Biochemist: The target is an anti-sigma factor antagonist from Streptomyces, perhaps one domain of it; proteins of this family help control transcription by binding anti-sigma factors. The binder is a nanobody of 119 residues. Both are numbered sequentially along the chain shown, not by an antibody scheme.

Target sequence: MPPHHGARPRPLPSEQTAATADISVVSLHGAIDHHTVDDLSDTLLFPRGTAAARTVINLSAVTFIDSSGINAFITAHHAAQRAGGWLRLAGPIEPVLRVIQIVGLDEIMGCYPSTRRALAA

Starting nanobody: QVQLVESGGGLVQAGGTLKLSCAASGSISNILERAWYRQAPGKQRELVASITFIGIKRYADSVKGRFTISKDNAENTLYLRMNSLKPEDTAVYYCKAYDGRDRELEAYWGQGTQVTVSS

What does the binding site look like?

Structural biologist: It is largely greasy. Two helical stretches supply I70, I74, V99, I102, V103, L105 and I108, with F64 on a neighbouring loop. Charged and polar groups lie among them: D33, D66, S67, R98 and E107. In the starting model, the nanobody's L32, F53 and I54 cover the hydrophobic part, T52 hydrogen-bonds to the backbone of V103, and R58 forms a salt bridge with E107. Y98 and L105 reach I102, while R103 lies against F64. Structures and verdicts alike are computed, the verdicts from how well each predicted interface scores; nothing here is measured.

Biochemist: Take I56V first. What does the nanobody's I56 do?

Structural biologist: It packs against the target's G104 and E107. The predicted effect of the mutation is neutral, so the starting design remains the incumbent. V56 makes only light contact with V103, G104 and E107, probably because it is slightly smaller but still hydrophobic.

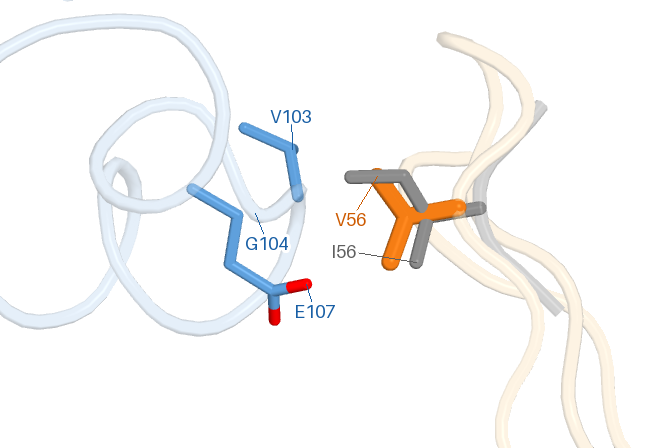
Close-up of I56V, with the old side chain in gray, the new one in orange and the target's V103, G104 and E107 in blue. Only one of the repeated predictions is pictured each time, with dashes for its possible hydrogen bonds; the text follows the consensus of the predictions, so the two can differ.

Biochemist: And I56T, at the same position?

Structural biologist: The starting contacts are again G104 and E107. This mutant is expected to be a much weaker binder, and the incumbent stays. The model finds no dependable placement for it, so there are no new contacts to read. T is close to V in size, so its polarity is the likelier problem.

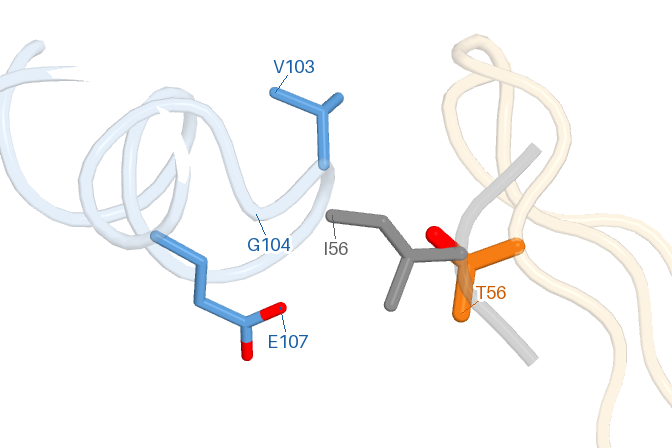
Close-up of I56T beside the target's V103, G104 and E107.

Biochemist: Next is T52F. What would the nanobody lose there?

Structural biologist: T52 packs on V103, and its side chain hydrogen-bonds to that residue's backbone. The modelled interface deteriorates badly, and T52 is kept. The pose is too uncertain to describe contacts. F is much bulkier and cannot make a side-chain hydrogen bond, which probably explains the loss.

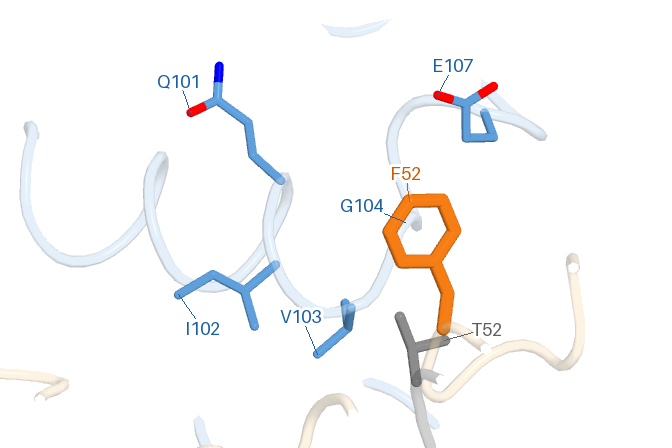
Close-up of T52F, with the target's Q101, I102, V103, G104 and E107.

Biochemist: What about T52S, a smaller change at that position?

Structural biologist: The same two contacts with V103 are at stake. Here the mutant is predicted to boost binding, and it becomes the incumbent. S52 keeps both the hydrogen bond and the packing, so the contacts don't explain the gain; slightly less crowding is one possibility.

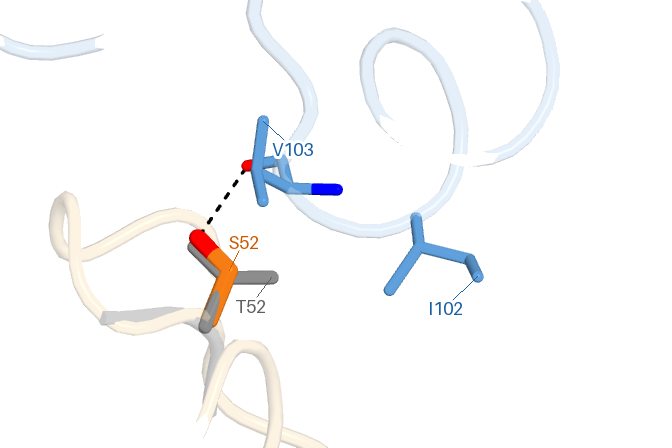
Close-up of T52S, with the target's I102 and V103.

Biochemist: Now a double mutant on that background, I54M with D102S.

Structural biologist: I54 packs on the target's I74 and V103, while D102 only grazes F64. Together the mutations are expected to give a much weaker binder, so neither is carried forward. Yet M54 touches I74, V103, G104, L105 and I108, and S102 still grazes F64. The contacts don't account for the drop, and this pair can't say which mutation is responsible.

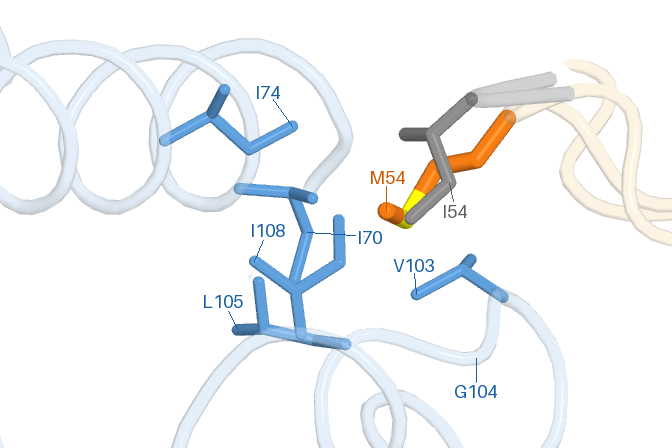
Close-up of I54M from the double mutant, with the target's I70, I74, V103, G104, L105 and I108.

Biochemist: Then F53M, next door. What is F53 covering?

Structural biologist: S67, I70 and V103 on the target. The predicted effect is positive, and M53 joins S52 in the incumbent. M53 keeps all three contacts. Elsewhere, the backbone of the nanobody's S29 gains a hydrogen bond to S67, and I54 now reaches L105. M is hydrophobic like F but more flexible, which may help it settle on this surface.

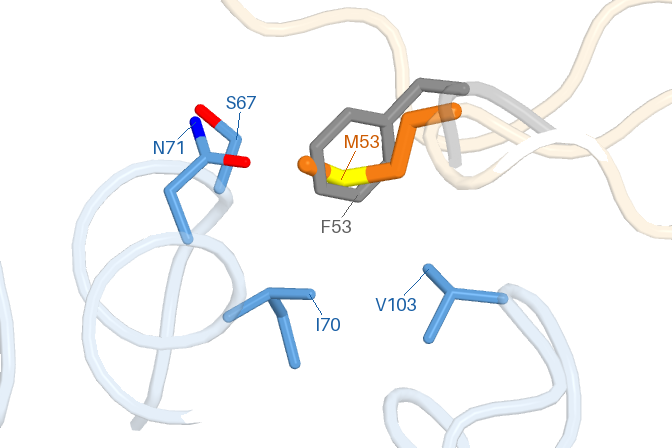
Close-up of F53M, with the target's S67, I70, N71 and V103.

Biochemist: Back to position 52, with S52Y. Y is large, but it does carry a hydroxyl.

Structural biologist: S52 is holding V103 by packing and by its hydrogen bond to the backbone. The mutant is predicted to diminish binding severely, and S52 stays. No reliable arrangement emerges from the model. A hydroxyl is evidently not enough; the ring's bulk is the probable obstacle.

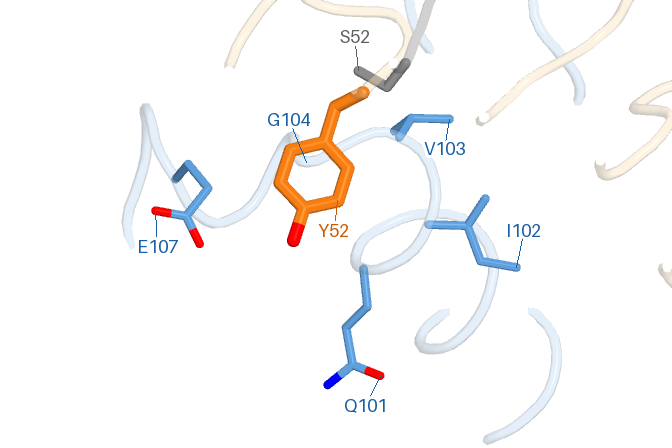
Close-up of S52Y, with the target's Q101, I102, V103, G104 and E107.

Biochemist: Does I56V look any different on the new background?

Structural biologist: I56 still packs on G104 and E107 before the change. Once more the modelled interface neither improves nor deteriorates appreciably, and I56 is retained. V56 packs on G104, and the nanobody's L105 picks up I102. The small loss of hydrophobic surface seems tolerable here too.

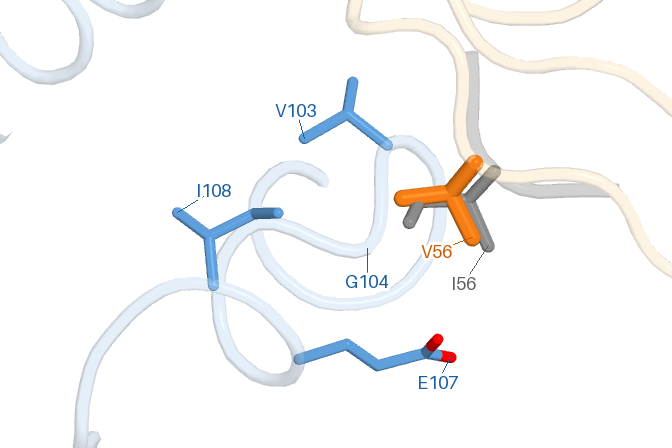
Close-up of I56V on the newer background, with the target's V103, G104, E107 and I108.

Biochemist: R101E reverses a charge. Is R101 doing much?

Structural biologist: Very little: it just brushes F64. Binding is predicted to hold about level, and the incumbent is unchanged. E101 brushes F64 in the same way, while L105 gains packing on V99. A side chain so lightly engaged probably has little influence, whatever its charge.

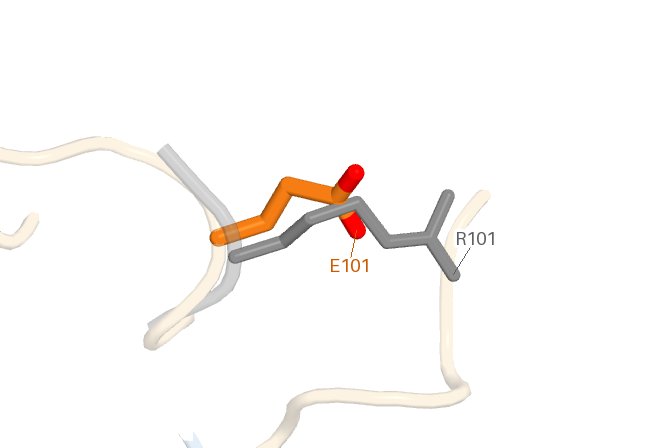
Close-up of R101E, with no target residue close enough to be drawn.

Biochemist: Another double mutant: S52N with R101K.

Structural biologist: S52 has its packing and hydrogen bond at V103; R101 has that slight touch on F64. The pair is expected to bind far more weakly, so both mutations are dropped. N52 still packs on V103 but loses the hydrogen bond, K101 has no lasting contact, and I54 lets go of V103 and L105. The lost hydrogen bond is a plausible contributor, though the two mutations aren't separated.

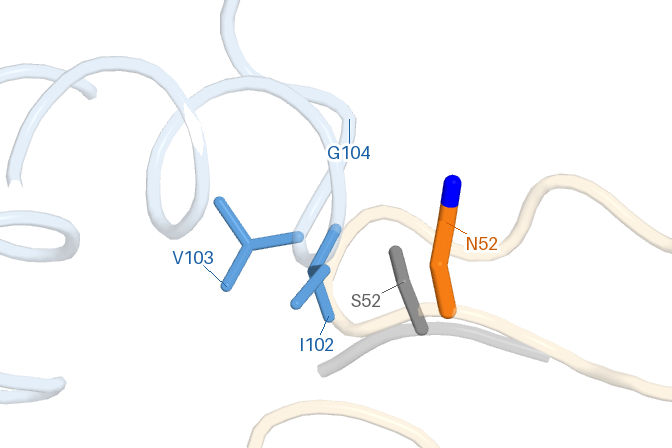
Close-up of S52N from the double mutant, with the target's I102, V103 and G104.

Biochemist: S29N, then. S29 reaches the target through its backbone, doesn't it?

Structural biologist: Yes, with a hydrogen bond to S67. The predicted effect is neutral, and S29 remains. N29 only skims S67, without that hydrogen bond, while I54 gains packing on I108. Those changes may offset each other.

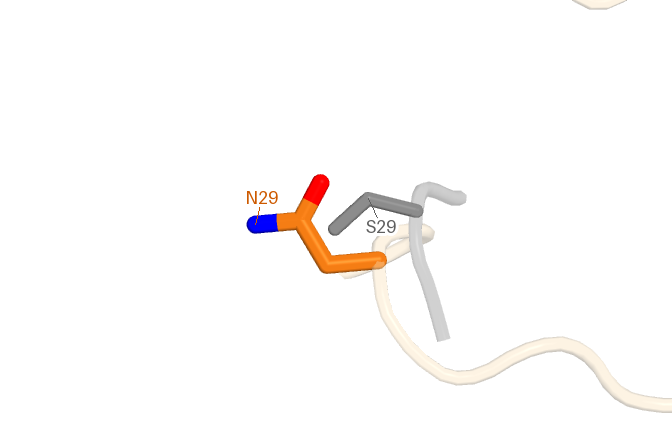
Close-up of S29N, with no target residue close enough to be drawn.

Biochemist: I56A cuts that side chain down further.

Structural biologist: It removes most of what packs on G104 and E107. Even so, the mutant is expected to bind about as well as the incumbent, which stands. A56 lightly touches V103 and E107, and I54 exchanges L105 for I108. Bulk appears to matter less here than staying nonpolar.

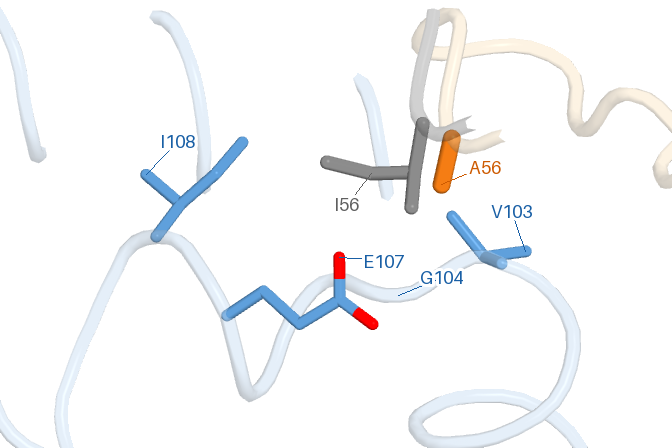
Close-up of I56A, with the target's V103, G104, E107 and I108.

Biochemist: Now L32K. What surrounds L32?

Structural biologist: The target's V99 and V103, both hydrophobic. The predicted effect is strongly negative, and L32 stays. The mutant's binding mode can't be modelled with any assurance. Burying a positive charge against two valines is likely to be costly.

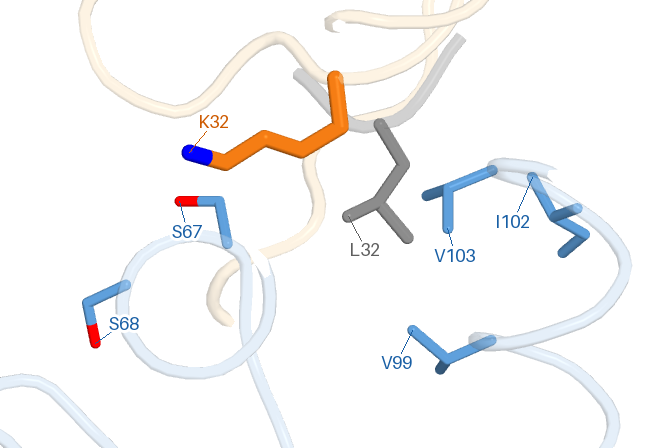
Close-up of L32K, the mutant laid onto the earlier design's pose, with the target's S67, S68, V99, I102 and V103.

Biochemist: And L32G together with I56K?

Structural biologist: That pair affects L32's packing on V99 and V103 and I56's on G104 and E107. The modelled interface deteriorates sharply, so the incumbent keeps both residues. The prediction doesn't settle on a pose. G32 has no side chain to fill the greasy patch and K56 brings a charge; either could be at fault, or both.

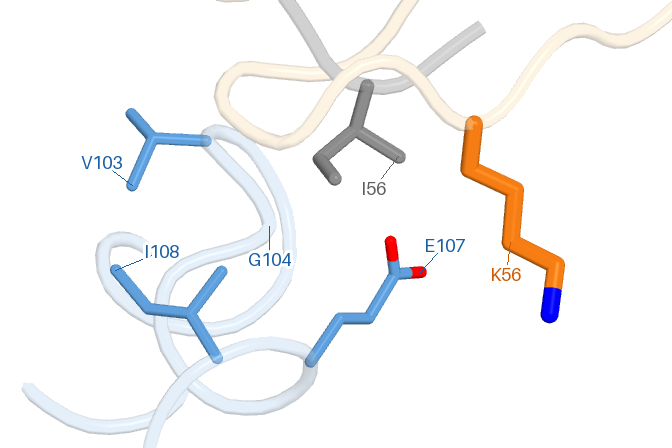
Close-up of I56K from the double mutant, with the target's V103, G104, E107 and I108.

Biochemist: R103N removes a charge near F64. What happens?

Structural biologist: R103 packs on F64 at this stage. The mutant is expected to be neither a stronger nor a weaker binder, and R103 is kept. N103 also packs on F64, and the nanobody's N30 gains a hydrogen bond to the backbone of S67. Keeping the F64 contact may be why little changes.

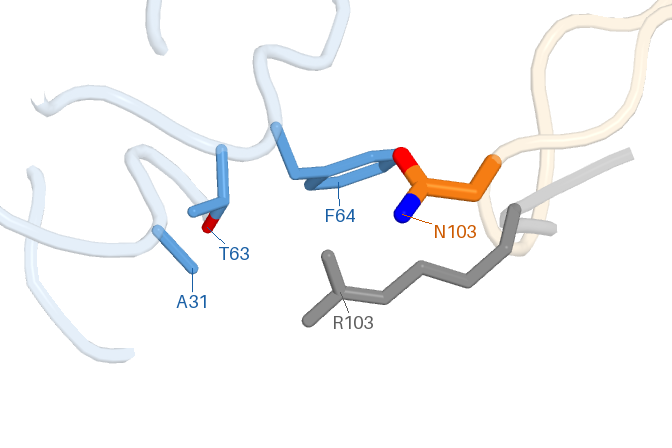
Close-up of R103N, with the target's A31, T63 and F64.

Biochemist: L32Q is polar but uncharged. Does that suit V99 and V103?

Structural biologist: Those two are what L32 packs on, and Q32 is predicted to diminish binding greatly; L32 remains. Again the model gives no trustworthy contacts. Polarity alone, without a charge, seems to be a poor match for this patch.

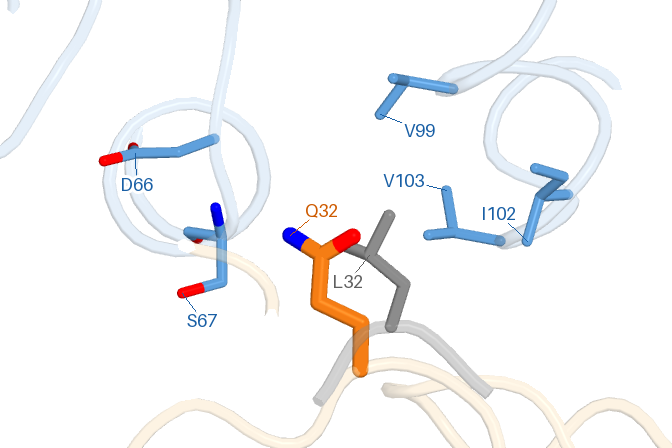
Close-up of L32Q, the mutant laid onto the earlier design's pose, with the target's D66, S67, V99, I102 and V103.

Biochemist: D102E keeps the charge and lengthens the side chain.

Structural biologist: D102 has only a glancing contact with F64. The predicted effect is negligible, so D102 stays. E102 has the same glancing contact, and L105 gains packing on I102. The like charge and slight engagement fit that result.

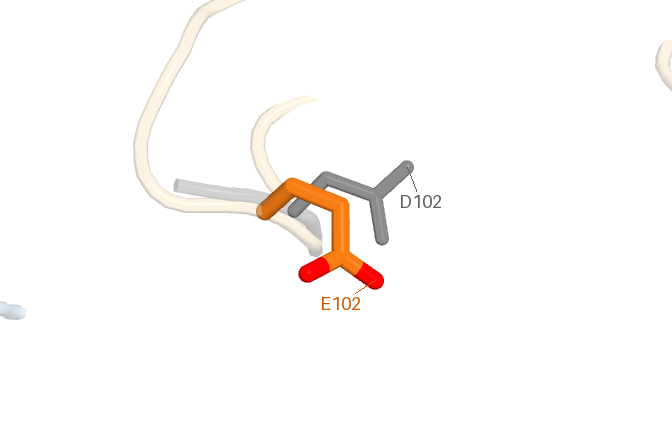
Close-up of D102E, with no target residue close enough to be drawn.

Biochemist: S52H puts a polar ring at position 52.

Structural biologist: At risk, as before, are the packing and hydrogen bond at V103. This mutant is expected to be a far weaker binder, and S52 is retained. No contacts can be assigned with confidence. H is much larger than S, so crowding is again the simplest explanation.

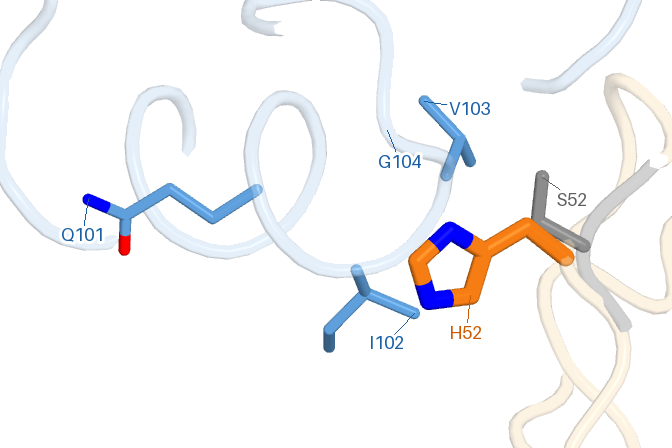
Close-up of S52H, with the target's Q101, I102, V103 and G104.

Biochemist: Now E33A with G100T, both on the nanobody.

Structural biologist: E33 packs on the target's I102, and G100 lightly touches F64 and D66. The modelled interface improves, and both mutations enter the incumbent. A33 just touches I102, while T100 packs on F64. R103 gains a salt bridge with the target's D33, I54 reaches I108 and L105 packs on I102, though S29's hydrogen bond is lost. Removing a charge beside I102 and adding a side chain near F64 may both help, but their shares are unknown.

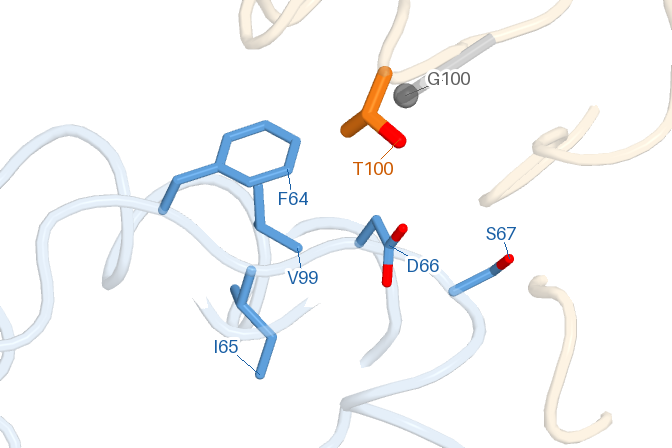
Close-up of G100T from the double mutant, with the target's F64, I65, D66, S67 and V99.

Biochemist: So which design finishes as the overall best?

Structural biologist: That one, carrying E33A, T52S, F53M and G100T. It is predicted to be a far stronger binder than the starting design, and its modelled interface is confident.

Final nanobody: QVQLVESGGGLVQAGGTLKLSCAASGSISNILARAWYRQAPGKQRELVASISMIGIKRYADSVKGRFTISKDNAENTLYLRMNSLKPEDTAVYYCKAYDTRDRELEAYWGQGTQVTVSS

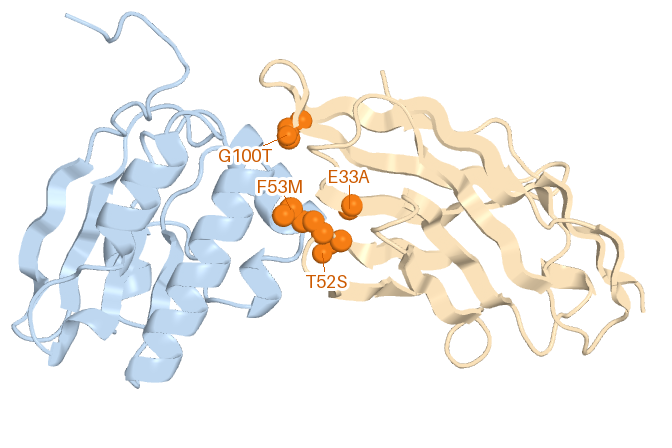
The whole final complex, target pale blue and nanobody pale orange, with the side chains that differ from the start as orange spheres.

Biochemist: What does this target want from a binder, then?

Structural biologist: The predictions favor a hydrophobic centre with a few well-placed polar contacts. At 32, keep L against V99 and V103; K and Q each fare badly, as does G alongside I56K. At 52, use a small hydroxyl side chain that can hydrogen-bond to V103's backbone. S is favored over T, while F, Y and H are to be avoided, and N looks poor, though tested only with R101K.

At 53, flexible, hydrophobic M is preferred to F. I54 is best kept, although the evidence against M comes from a double mutant. Position 56 accepts I, V or A but not T; K is doubtful, having been tried only with L32G.

Around the edge, R58 pairs with E107, and Y98 and L105 cover I102; none of these three was varied, so their importance is inferred from contacts alone. A33 and T100 are favored as a pair. R103 can reach D33, but N was tolerated there before that salt bridge appeared. Single changes at 29, 101 and 102 matter little, so effort is better spent on the centre.